# Predicted Interface Changes in a Minibinder Against a Glutamine Amidotransferase Domain

## Starting Design

The target is a glutamine amidotransferase domain-containing protein from unclassified Candidatus Aminicenantes, possibly one domain of a longer chain.

Target sequence: MKMKRSLPVKVAIIDNSLFPEIYRPVVHWSKYLTVPWQAFRARERQWPSLNQDFTHFILTGSEATILEKELWVEEETELLRQLVDRGYPVLGSCWGHQLLAVALIGEQAVRRCEQPEIGWIEVKVTNPSSIIGASDNFYSFSIHFDEVCQVNDEFEVIATSPLCPIQAMAMKKKPVWGIQFHPEIEVDEAREFLQLLIENGIGETKYFERALTSSPQDSGQVKVIIHNFLKSTRREP

Starting binder, 81 residues: FSFVLLFRLQVHFVKKLLEAAEAGDVTEAGREELEREFRDTERSAEAVRADDDLSEEDKRTFAELVEEFEELAERYRRVMR

A model of the two together, with the target as the first chain:
Amino acid sequence: MKMKRSLPVKVAIIDNSLFPEIYRPVVHWSKYLTVPWQAFRARERQWPSLNQDFTHFILTGSEATILEKELWVEEETELLRQLVDRGYPVLGSCWGHQLLAVALIGEQAVRRCEQPEIGWIEVKVTNPSSIIGASDNFYSFSIHFDEVCQVNDEFEVIATSPLCPIQAMAMKKKPVWGIQFHPEIEVDEAREFLQLLIENGIGETKYFERALTSSPQDSGQVKVIIHNFLKSTRREP
Amino acid sequence: FSFVLLFRLQVHFVKKLLEAAEAGDVTEAGREELEREFRDTERSAEAVRADDDLSEEDKRTFAELVEEFEELAERYRRVMR
Repeated sequence: MKMKRSLPVKVAIIDNSLFPEIYRPVVHWSKYLTVPWQAFRARERQWPSLNQDFTHFILTGSEATILEKELWVEEETELLRQLVDRGYPVLGSCWGHQLLAVALIGEQAVRRCEQPEIGWIEVKVTNPSSIIGASDNFYSFSIHFDEVCQVNDEFEVIATSPLCPIQAMAMKKKPVWGIQFHPEIEVDEAREFLQLLIENGIGETKYFERALTSSPQDSGQVKVIIHNFLKSTRREP
Repeated sequence: FSFVLLFRLQVHFVKKLLEAAEAGDVTEAGREELEREFRDTERSAEAVRADDDLSEEDKRTFAELVEEFEELAERYRRVMR
């Protein structure tokens, strides 16, 4: 009987950020990675090669809106379809979560929020067997203006919040997850990010200021999520 | 982000890059960055104009940002010639 060997875990971080002076998601995610990783700047149209030894893919948030039609977005969409078709573990956060929905379900799966969700929010877990871990609700940082509003029969909704019906989703038959919240952004980092948005004159300051003056709550869910994600393995069709 | 928020950020960073270029403090790579950011900001201005969901506050903000960007565009053309 031949023993199956898996490749050593190596993470590709698809960095969807636009302005590294205010938002550096690679820094946020990479501090939780105890395995080799490499970042790829999507805006620069830098993509991992599928003949490299990457085993896991993280899609970060972005300052972009999800409905913009840019060449780098179209190229990332096609890459995501290939990754999913080939069974690779994929985790999308915020904008990356929304891009997964667009790529795998369609543009109708996303919409502009009625109210932006900014600050530390309570996330209600609806499926305790998922990548997000325990059945207890948890708190995490959030900043988003668009949302995933529906899934199809290939996905299940695994978390919600009062303002956002789909805080997390999972494919039923493949190791692909999307989360709308930002577990990777620690309290101090979130405060710095909000402050930089205000200082750079990004409108809607009342929402950012409200979040800055609130009492932050962060359950540390990132450690659970990363642990479960890195334990997942490629599932070939 | 909304289109208006993205546009505000883009105008801010075009201005920053432009000021460095005007002062002569930018490398050849920095000038290429300025050109890229300027072109991206032009496209974003068109996207904001097409956004039917703009609030009245956003419309006022957009008008102010377009005026600022048009001033930056004139300075850009002088520097990049």

All structures and outcomes here are computed, not measured; each change in binding is read from how a structure prediction model rates the variant's interface.

In the starting model, the binder's opening loop and first helix lie along target loops around Phe19, Glu63 and Ile202. Binder Phe1 packs against target Glu63, Phe145 and Leu197, while Leu5 and Leu9 cover Ile202. Binder His12 hydrogen-bonds to target Asn200, and Lys16 pairs with Glu21. On the second helix, binder Arg36 pairs with target Glu44, Glu37 and Asp40 with Arg43, and Arg43 with Glu70. Binder Asp51, in a loop, pairs with target Arg112.

## His12→Leu/Arg36→Gly

This candidate is predicted to bind worse than the starting design, which remains the current lead. Leu12 still packs on target Asn200 and adds Ile202, but His12's hydrogen bond to Asn200 is gone. Gly36 has no side chain to replace Arg36's salt bridge with target Glu44. Lost polar pairing probably outweighs the added greasy contact, though the two replacements cannot be separated.

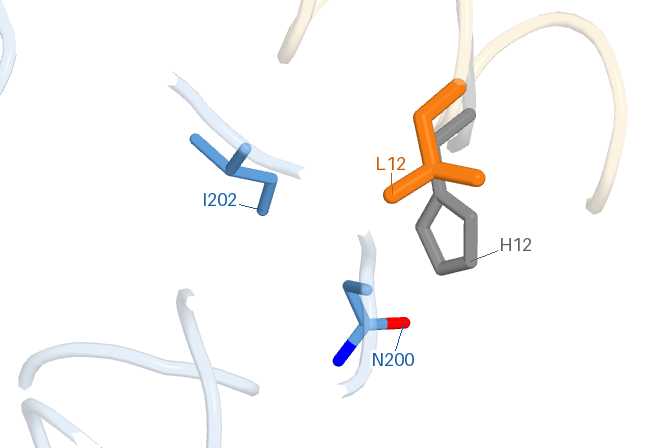
Close-up of His12→Leu near target Asn200 and Ile202, with the old side chain gray, the new one orange and target residues blue. Dashes in these pictures mark polar contacts in a single prediction; a bond that most other predictions lack is treated as absent in the text.

## Phe3→Tyr/Gln10→Trp

Both replacements fall on the first helix, and together they are predicted to boost binding; the candidate becomes the current lead. Tyr3 stays on target Thr65 but leaves Glu68. Gln10 had only a marginal contact with target Phe19, whereas Trp10 packs on both Phe19 and Arg43. The larger aromatic surface at position 10 may help, but Tyr3 could contribute too. Nearby, Phe1 gains backbone hydrogen bonds to target Glu63 and Thr65.

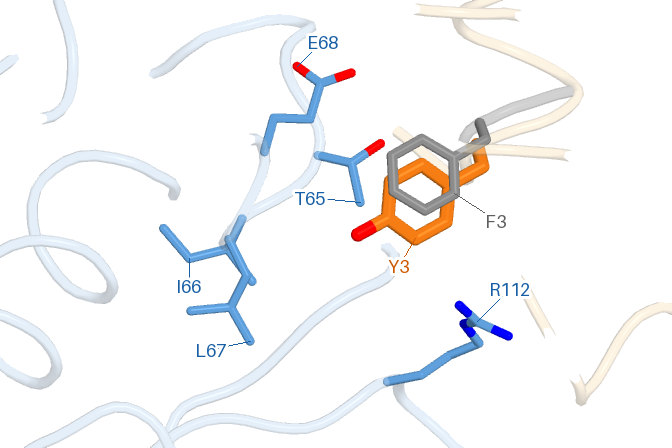
Close-up of Phe3→Tyr near target Thr65, Glu68 and Arg112.

## Leu5→Ile/Arg36→Met

Predicted affinity falls, and the lead is unchanged. Ile5 keeps its packing on target Phe145 but exchanges Ile202 for Gly203. Met36, uncharged, makes no steady contact where Arg36 paired with target Glu44. Losing that charge pair is a plausible cause, though the reshaped side chain at position 5 may matter as well.

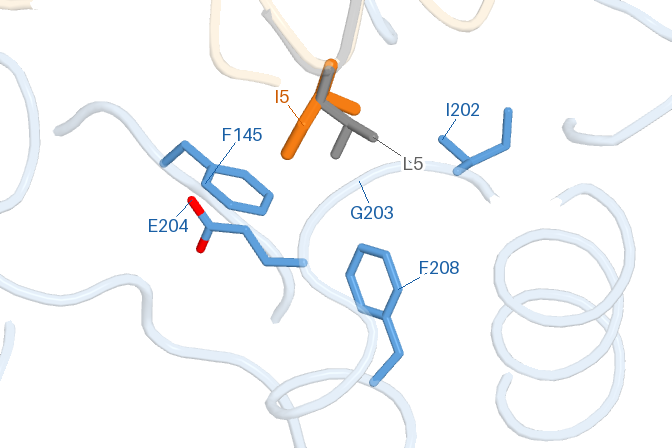
Close-up of Leu5→Ile near target Phe145, Ile202 and Gly203.

## Tyr3→Leu/Arg43→Ser

Against the current lead, this candidate comes out behind in the prediction and is dropped. Leu3 packs on target Thr65 and Glu68, so contact there is not lost. Ser43, however, is too short to do more than graze target Glu70, which binder Arg43 held in a salt bridge. That missing charge pair may explain much of the drop, but the pairing leaves it unproven.

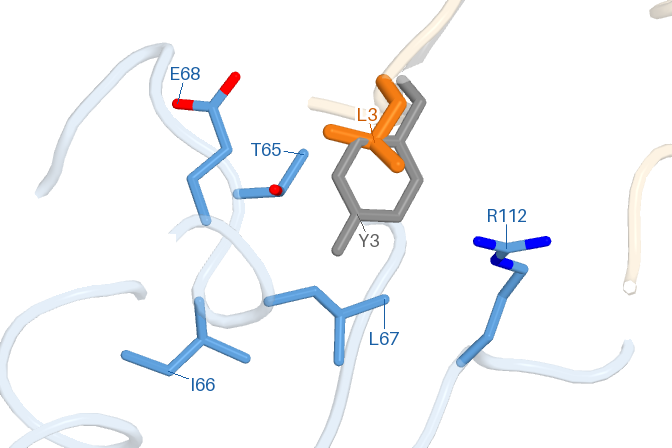
Close-up of Tyr3→Leu near target Thr65, Glu68 and Arg112.

## Arg8→Asn/Glu64→Arg

The pair is computed to be favorable and is carried forward as the new lead. Arg8's side chain hydrogen-bonded to the backbone of target Gly201; the shorter Asn8 bonds to the backbone of Gly203 instead, and both pack on Ile202. A compact polar side chain seems to suit this stretch. Position 64, on the third helix, has no steady target contact before or after, so the contacts do not reveal what Arg64 contributes.

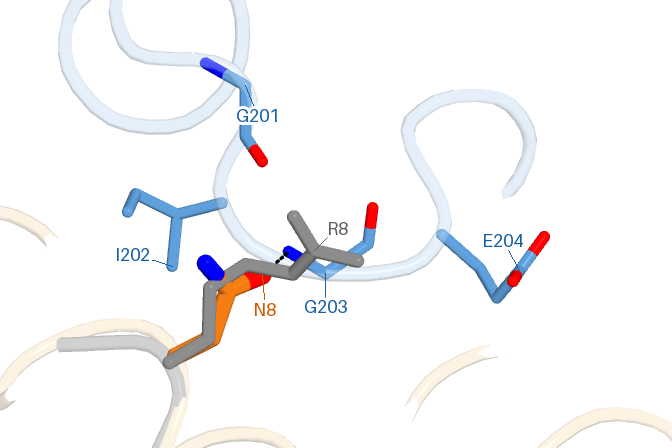
Close-up of Arg8→Asn near target Gly201, Ile202 and Gly203.

## Ser2→Ala/Glu57→Met

Predicted binding is essentially unchanged, and the lead stays in place. Ala2 packs on target Phe145 just as Ser2 did. On the third helix, Glu57 sits against target Glu204 despite their like charges; Met57 keeps the packing without the repulsion. Removing that clash apparently brings little by itself, unless a cost at position 2 hides it.

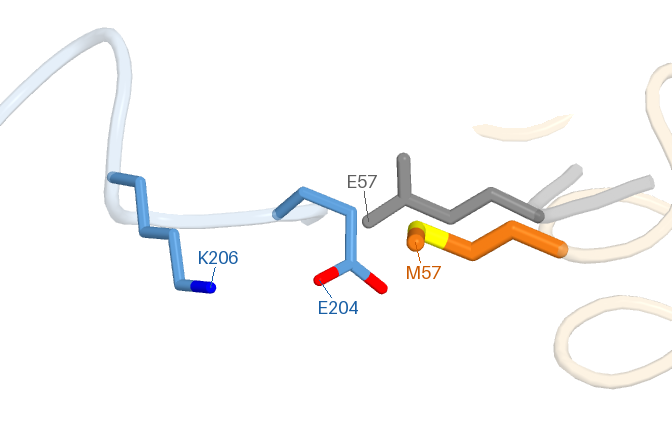
Close-up of Glu57→Met near target Glu204 and Lys206.

## Phe1→His/Glu57→Lys

This candidate is predicted to bind far worse, so it is not kept. Phe1 packs on target Glu63, Ile143 and Phe145, and its backbone bonds to Glu63, Ala64 and Thr65. His1 loses all of this and only brushes Arg112. Lys57 leaves Glu204 and lies near target Lys206, another positive charge. The smaller, more polar His is probably a poor substitute in the greasy site, although Lys57 may add to the loss.

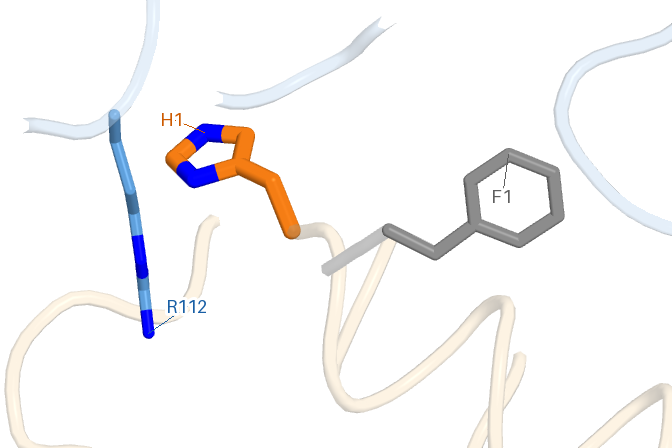
Close-up of Phe1→His near target Arg112, with the old binder laid onto the new pose.

## Phe1→His/Arg36→Lys

With a different partner, His1 again accompanies a large predicted loss, and the lead holds. Lys36 keeps the salt bridge with target Glu44, as well as the unfavorable closeness to target Arg43. His1 once more gives up Phe1's packing and backbone bonds, touching only the edges of Arg112 and Glu204. Since charge is conserved at position 36, the loss of Phe1 is the likelier cause.

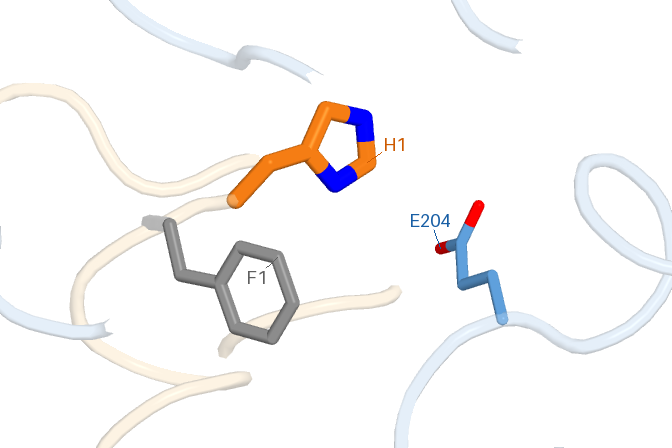
Close-up of Phe1→His near target Glu204, with the old binder laid onto the new pose.

## Leu5→Gly/Asp40→Glu

Predicted affinity falls sharply, leaving the lead untouched. Gly5 removes the side chain that packed on target Phe145 and Ile202. Glu40 keeps its negative charge but loses the salt bridge with target Arg43 and comes close to Glu70. Phe1 also loses its backbone bonds to Ala64 and Thr65. An emptied greasy contact is a reasonable explanation, with position 40 as a possible second one.

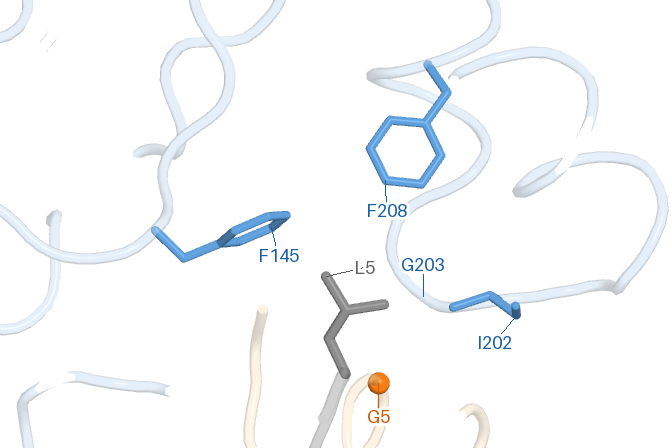
Close-up of Leu5→Gly near target Phe145, Ile202 and Gly203.

## Leu6→Arg/Glu57→Gln

Together these replacements are predicted to diminish binding, and neither is retained. Leu6 packs on target Phe19, Glu63 and Ala64; Arg6 turns to Glu68 and forms a salt bridge there. Gln57 still packs on Glu204, without the like charge. The new salt bridge seems not to repay the lost greasy packing. Phe1 also loses a backbone bond to target Glu63.

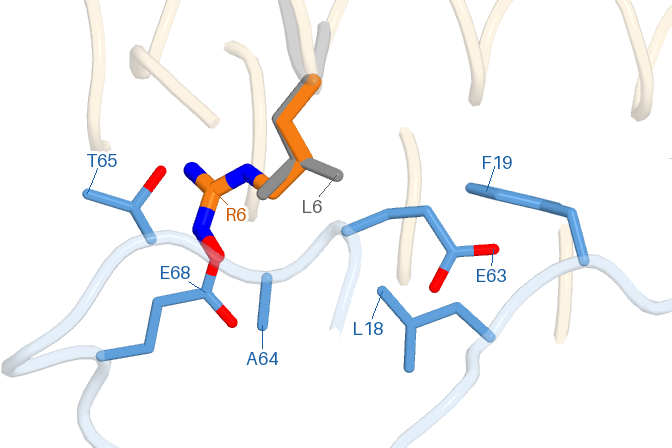
Close-up of Leu6→Arg near target Phe19, Glu63, Ala64 and Glu68.

## Glu57→Ser/Thr61→Ser

The prediction places this candidate level with the current lead, which is kept. Ser57 replaces an awkward acid-on-acid contact with a hydrogen bond to target Glu204. Position 61 touches nothing steadily in either version. Ser2 meanwhile comes off target Phe145, which may offset any gain.

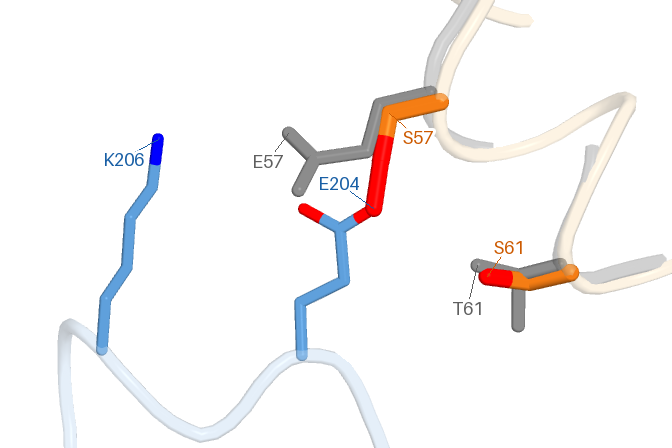
Close-up of Glu57→Ser and Thr61→Ser near target Glu204 and Lys206.

## His12→Ser/Asp40→Tyr

This pair is computed to be strongly unfavorable, and the lead survives. Ser12 makes no steady contact, so His12's hydrogen bond to target Asn200 and its packing on Asn200 and Ile202 disappear. Tyr40 packs on target Arg43 and Glu70 but cannot replace Asp40's salt bridge with Arg43. The loss of polar and charged partners at both sites is a likely cause, with the shares unknown.

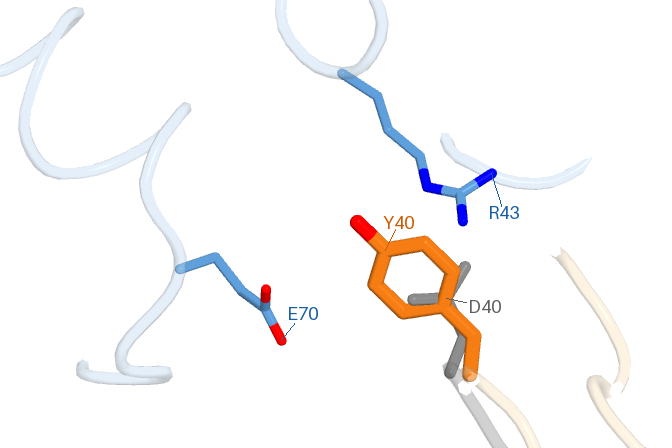
Close-up of Asp40→Tyr near target Arg43 and Glu70.

## Phe1→Met/Asp53→Gly

The candidate is predicted to bind worse, and Phe1 stays in the lead. Met1 preserves the backbone bonds to target Glu63, Ala64 and Thr65 and the packing on Glu63 and Phe145, but not on Ile143. Gly53 drops a marginal contact with Arg112. The flexible Met may fill the site less well than an aromatic ring; Phe13 also loses target Glu21 and Ile22.

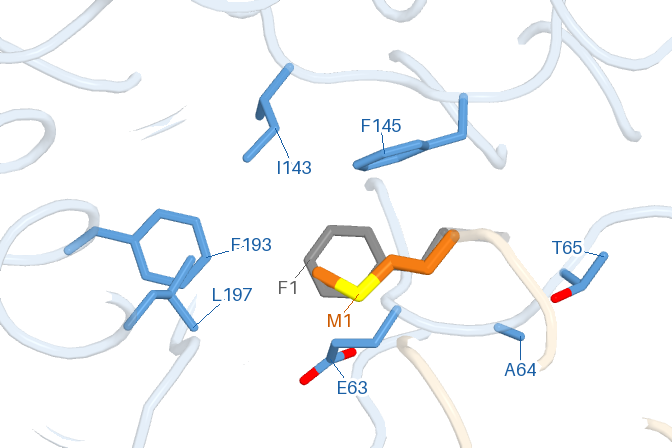
Close-up of Phe1→Met near target Glu63, Thr65, Ile143 and Phe145.

## Phe1→Trp/Asn8→Phe

Here the predicted loss is large, and the candidate is set aside. Trp1 packs on target Glu63, Phe145 and Phe193 but forfeits every backbone bond that Phe1 made. Phe8 packs on Asn200 and Ile202, yet cannot make Asn8's hydrogen bond to the Gly203 backbone. Both side chains are bulkier than those they replace, and crowding may be to blame: His12 loses its packing on Asn200 and Ile202.

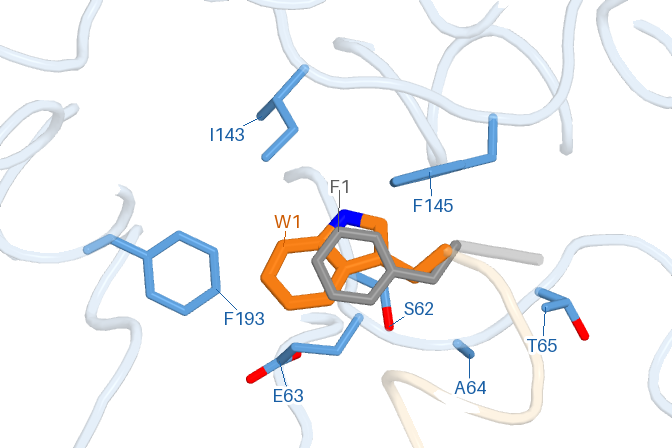
Close-up of Phe1→Trp near target Glu63, Thr65, Phe145 and Phe193.

## Tyr3→Leu/Glu57→Lys

Leu3 returns with a new partner, and the result comes out behind in the prediction; the lead stands. Leu3 still packs on target Thr65. Lys57 now forms a salt bridge with target Glu204, replacing repulsion with attraction, yet this does not rescue the candidate. Loss of the aromatic, polar Tyr may count, as may Phe1's lost backbone bond to Thr65.

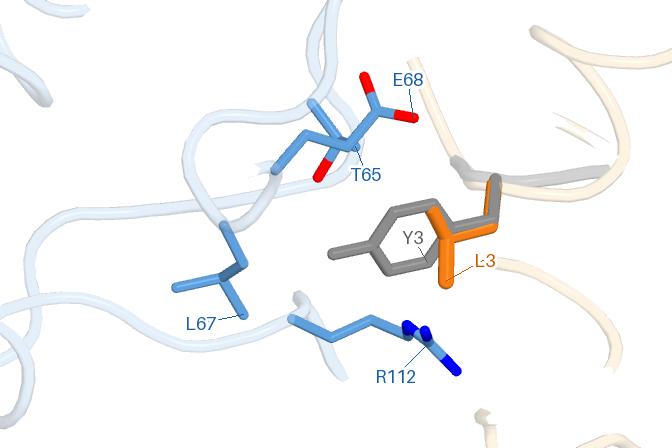
Close-up of Tyr3→Leu near target Thr65, Glu68 and Arg112.

## Trp10→Arg/Glu37→Thr

Predicted affinity rises, and this candidate takes over as the current lead. Trp10 packed on target Phe19 and Arg43; Arg10 stays on Phe19 and forms salt bridges with Glu68 and Glu70. Thr37 gives up Glu37's salt bridge with target Arg43 and packs on Phe19, while binder Glu33 takes up Arg43. Positive charge facing two acids is the likely benefit, though Thr37 may share it.

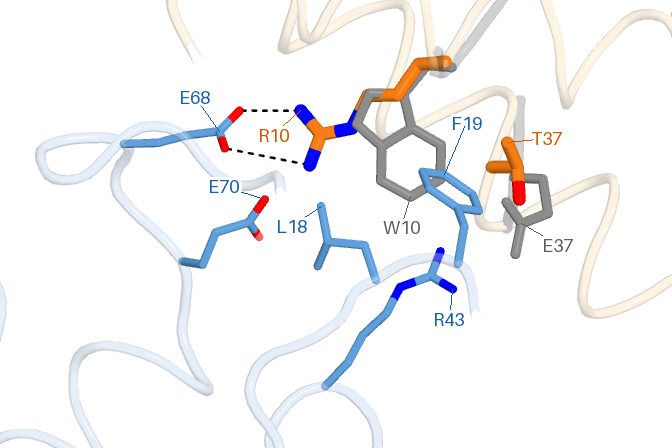
Close-up of Trp10→Arg and Glu37→Thr near target Phe19, Arg43, Glu68 and Glu70.

## Tyr3→Arg/Leu5→Met

No meaningful change is predicted, so the lead is retained. Arg3 packs on target Thr65 but sits near Arg112, a like charge. Met5 reaches further than Leu5, touching Phe145, Leu197, Ile202, Gly203 and Phe208. Wider greasy contact may be balanced by losses elsewhere: Phe1 leaves Phe145, and Arg10 loses its salt bridge with Glu70.

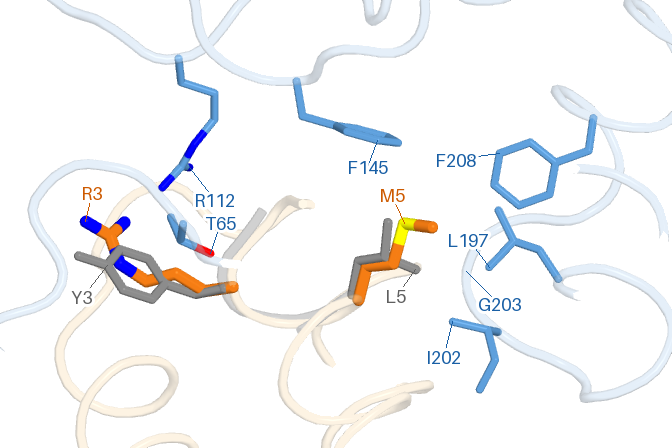
Close-up of Tyr3→Arg and Leu5→Met near target Thr65, Arg112, Phe145 and Ile202.

## Asn8→Arg/Thr37→Glu

Restoring both starting residues is predicted to diminish binding, and the lead remains. Arg8 packs on target Ile202 but loses Asn8's hydrogen bonds to the backbones of Gly201 and Gly203. Glu37 regains its salt bridge with target Arg43, while Glu33 loses its own. Arg10 drops Phe19 and Glu70 and nears Arg43, a like charge. The weakened polar network may explain the result.

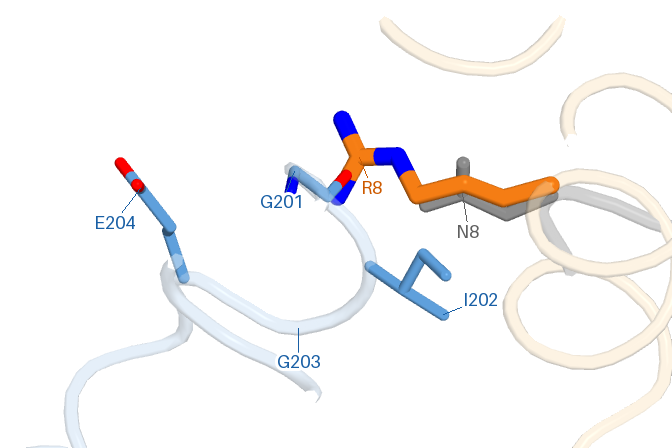
Close-up of Asn8→Arg near target Gly201, Ile202 and Gly203.

## Final Design

The best design overall is the lead built from Phe3→Tyr, Arg8→Asn, Gln10→Arg, Glu37→Thr and Glu64→Arg. It is predicted to bind far better than the starting design, with a confidently modelled interface.

Final binder sequence: FSYVLLFNLRVHFVKKLLEAAEAGDVTEAGREELERTFRDTERSAEAVRADDDLSEEDKRTFARLVEEFEELAERYRRVMR

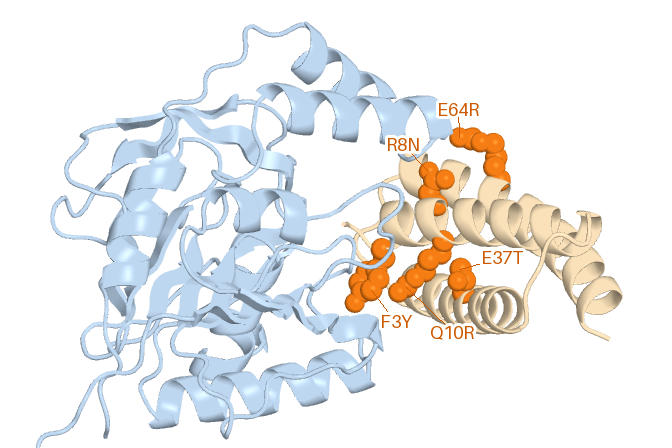
The whole final complex, with the target pale blue, the binder pale orange and the side chains that differ from the start shown as orange spheres.

## What This Target Wants From a Binder

The predictions favor a greasy anchor at the start of the binder. Phe1 suits the site by target Glu63 and Phe145; His, Met and Trp all accompany losses. Leu5 and Leu6 add packing: Gly or Ile at 5 and Arg at 6 fare worse in their pairings, while Met at 5 appears tolerable.

Along the first helix, the model favors polar side chains that match their neighbors. Asn8 reaches the backbone at Gly201 and Gly203, where Phe and Arg both coincide with losses. His12 bonds to Asn200, and neither Leu nor Ser replaces it well. Arg10 suits acidic Glu68 and Glu70. Tyr3 looks better than Leu, while Arg there is roughly neutral in its one pairing.

On the second helix, opposite charges are favored: Arg36 toward Glu44, Arg43 toward Glu70, and Glu33 and Asp40 toward Arg43. Most of this evidence comes from paired replacements, so individual contributions remain uncertain.

What to avoid is bulk beside Gly201 to Gly203, small or polar substitutes at the Phe1 site, and the loss of charge partners. Position 57 offers little predicted reward: Met and Ser leave binding level, and even a salt bridge from Lys to Glu204 does not lift its candidate.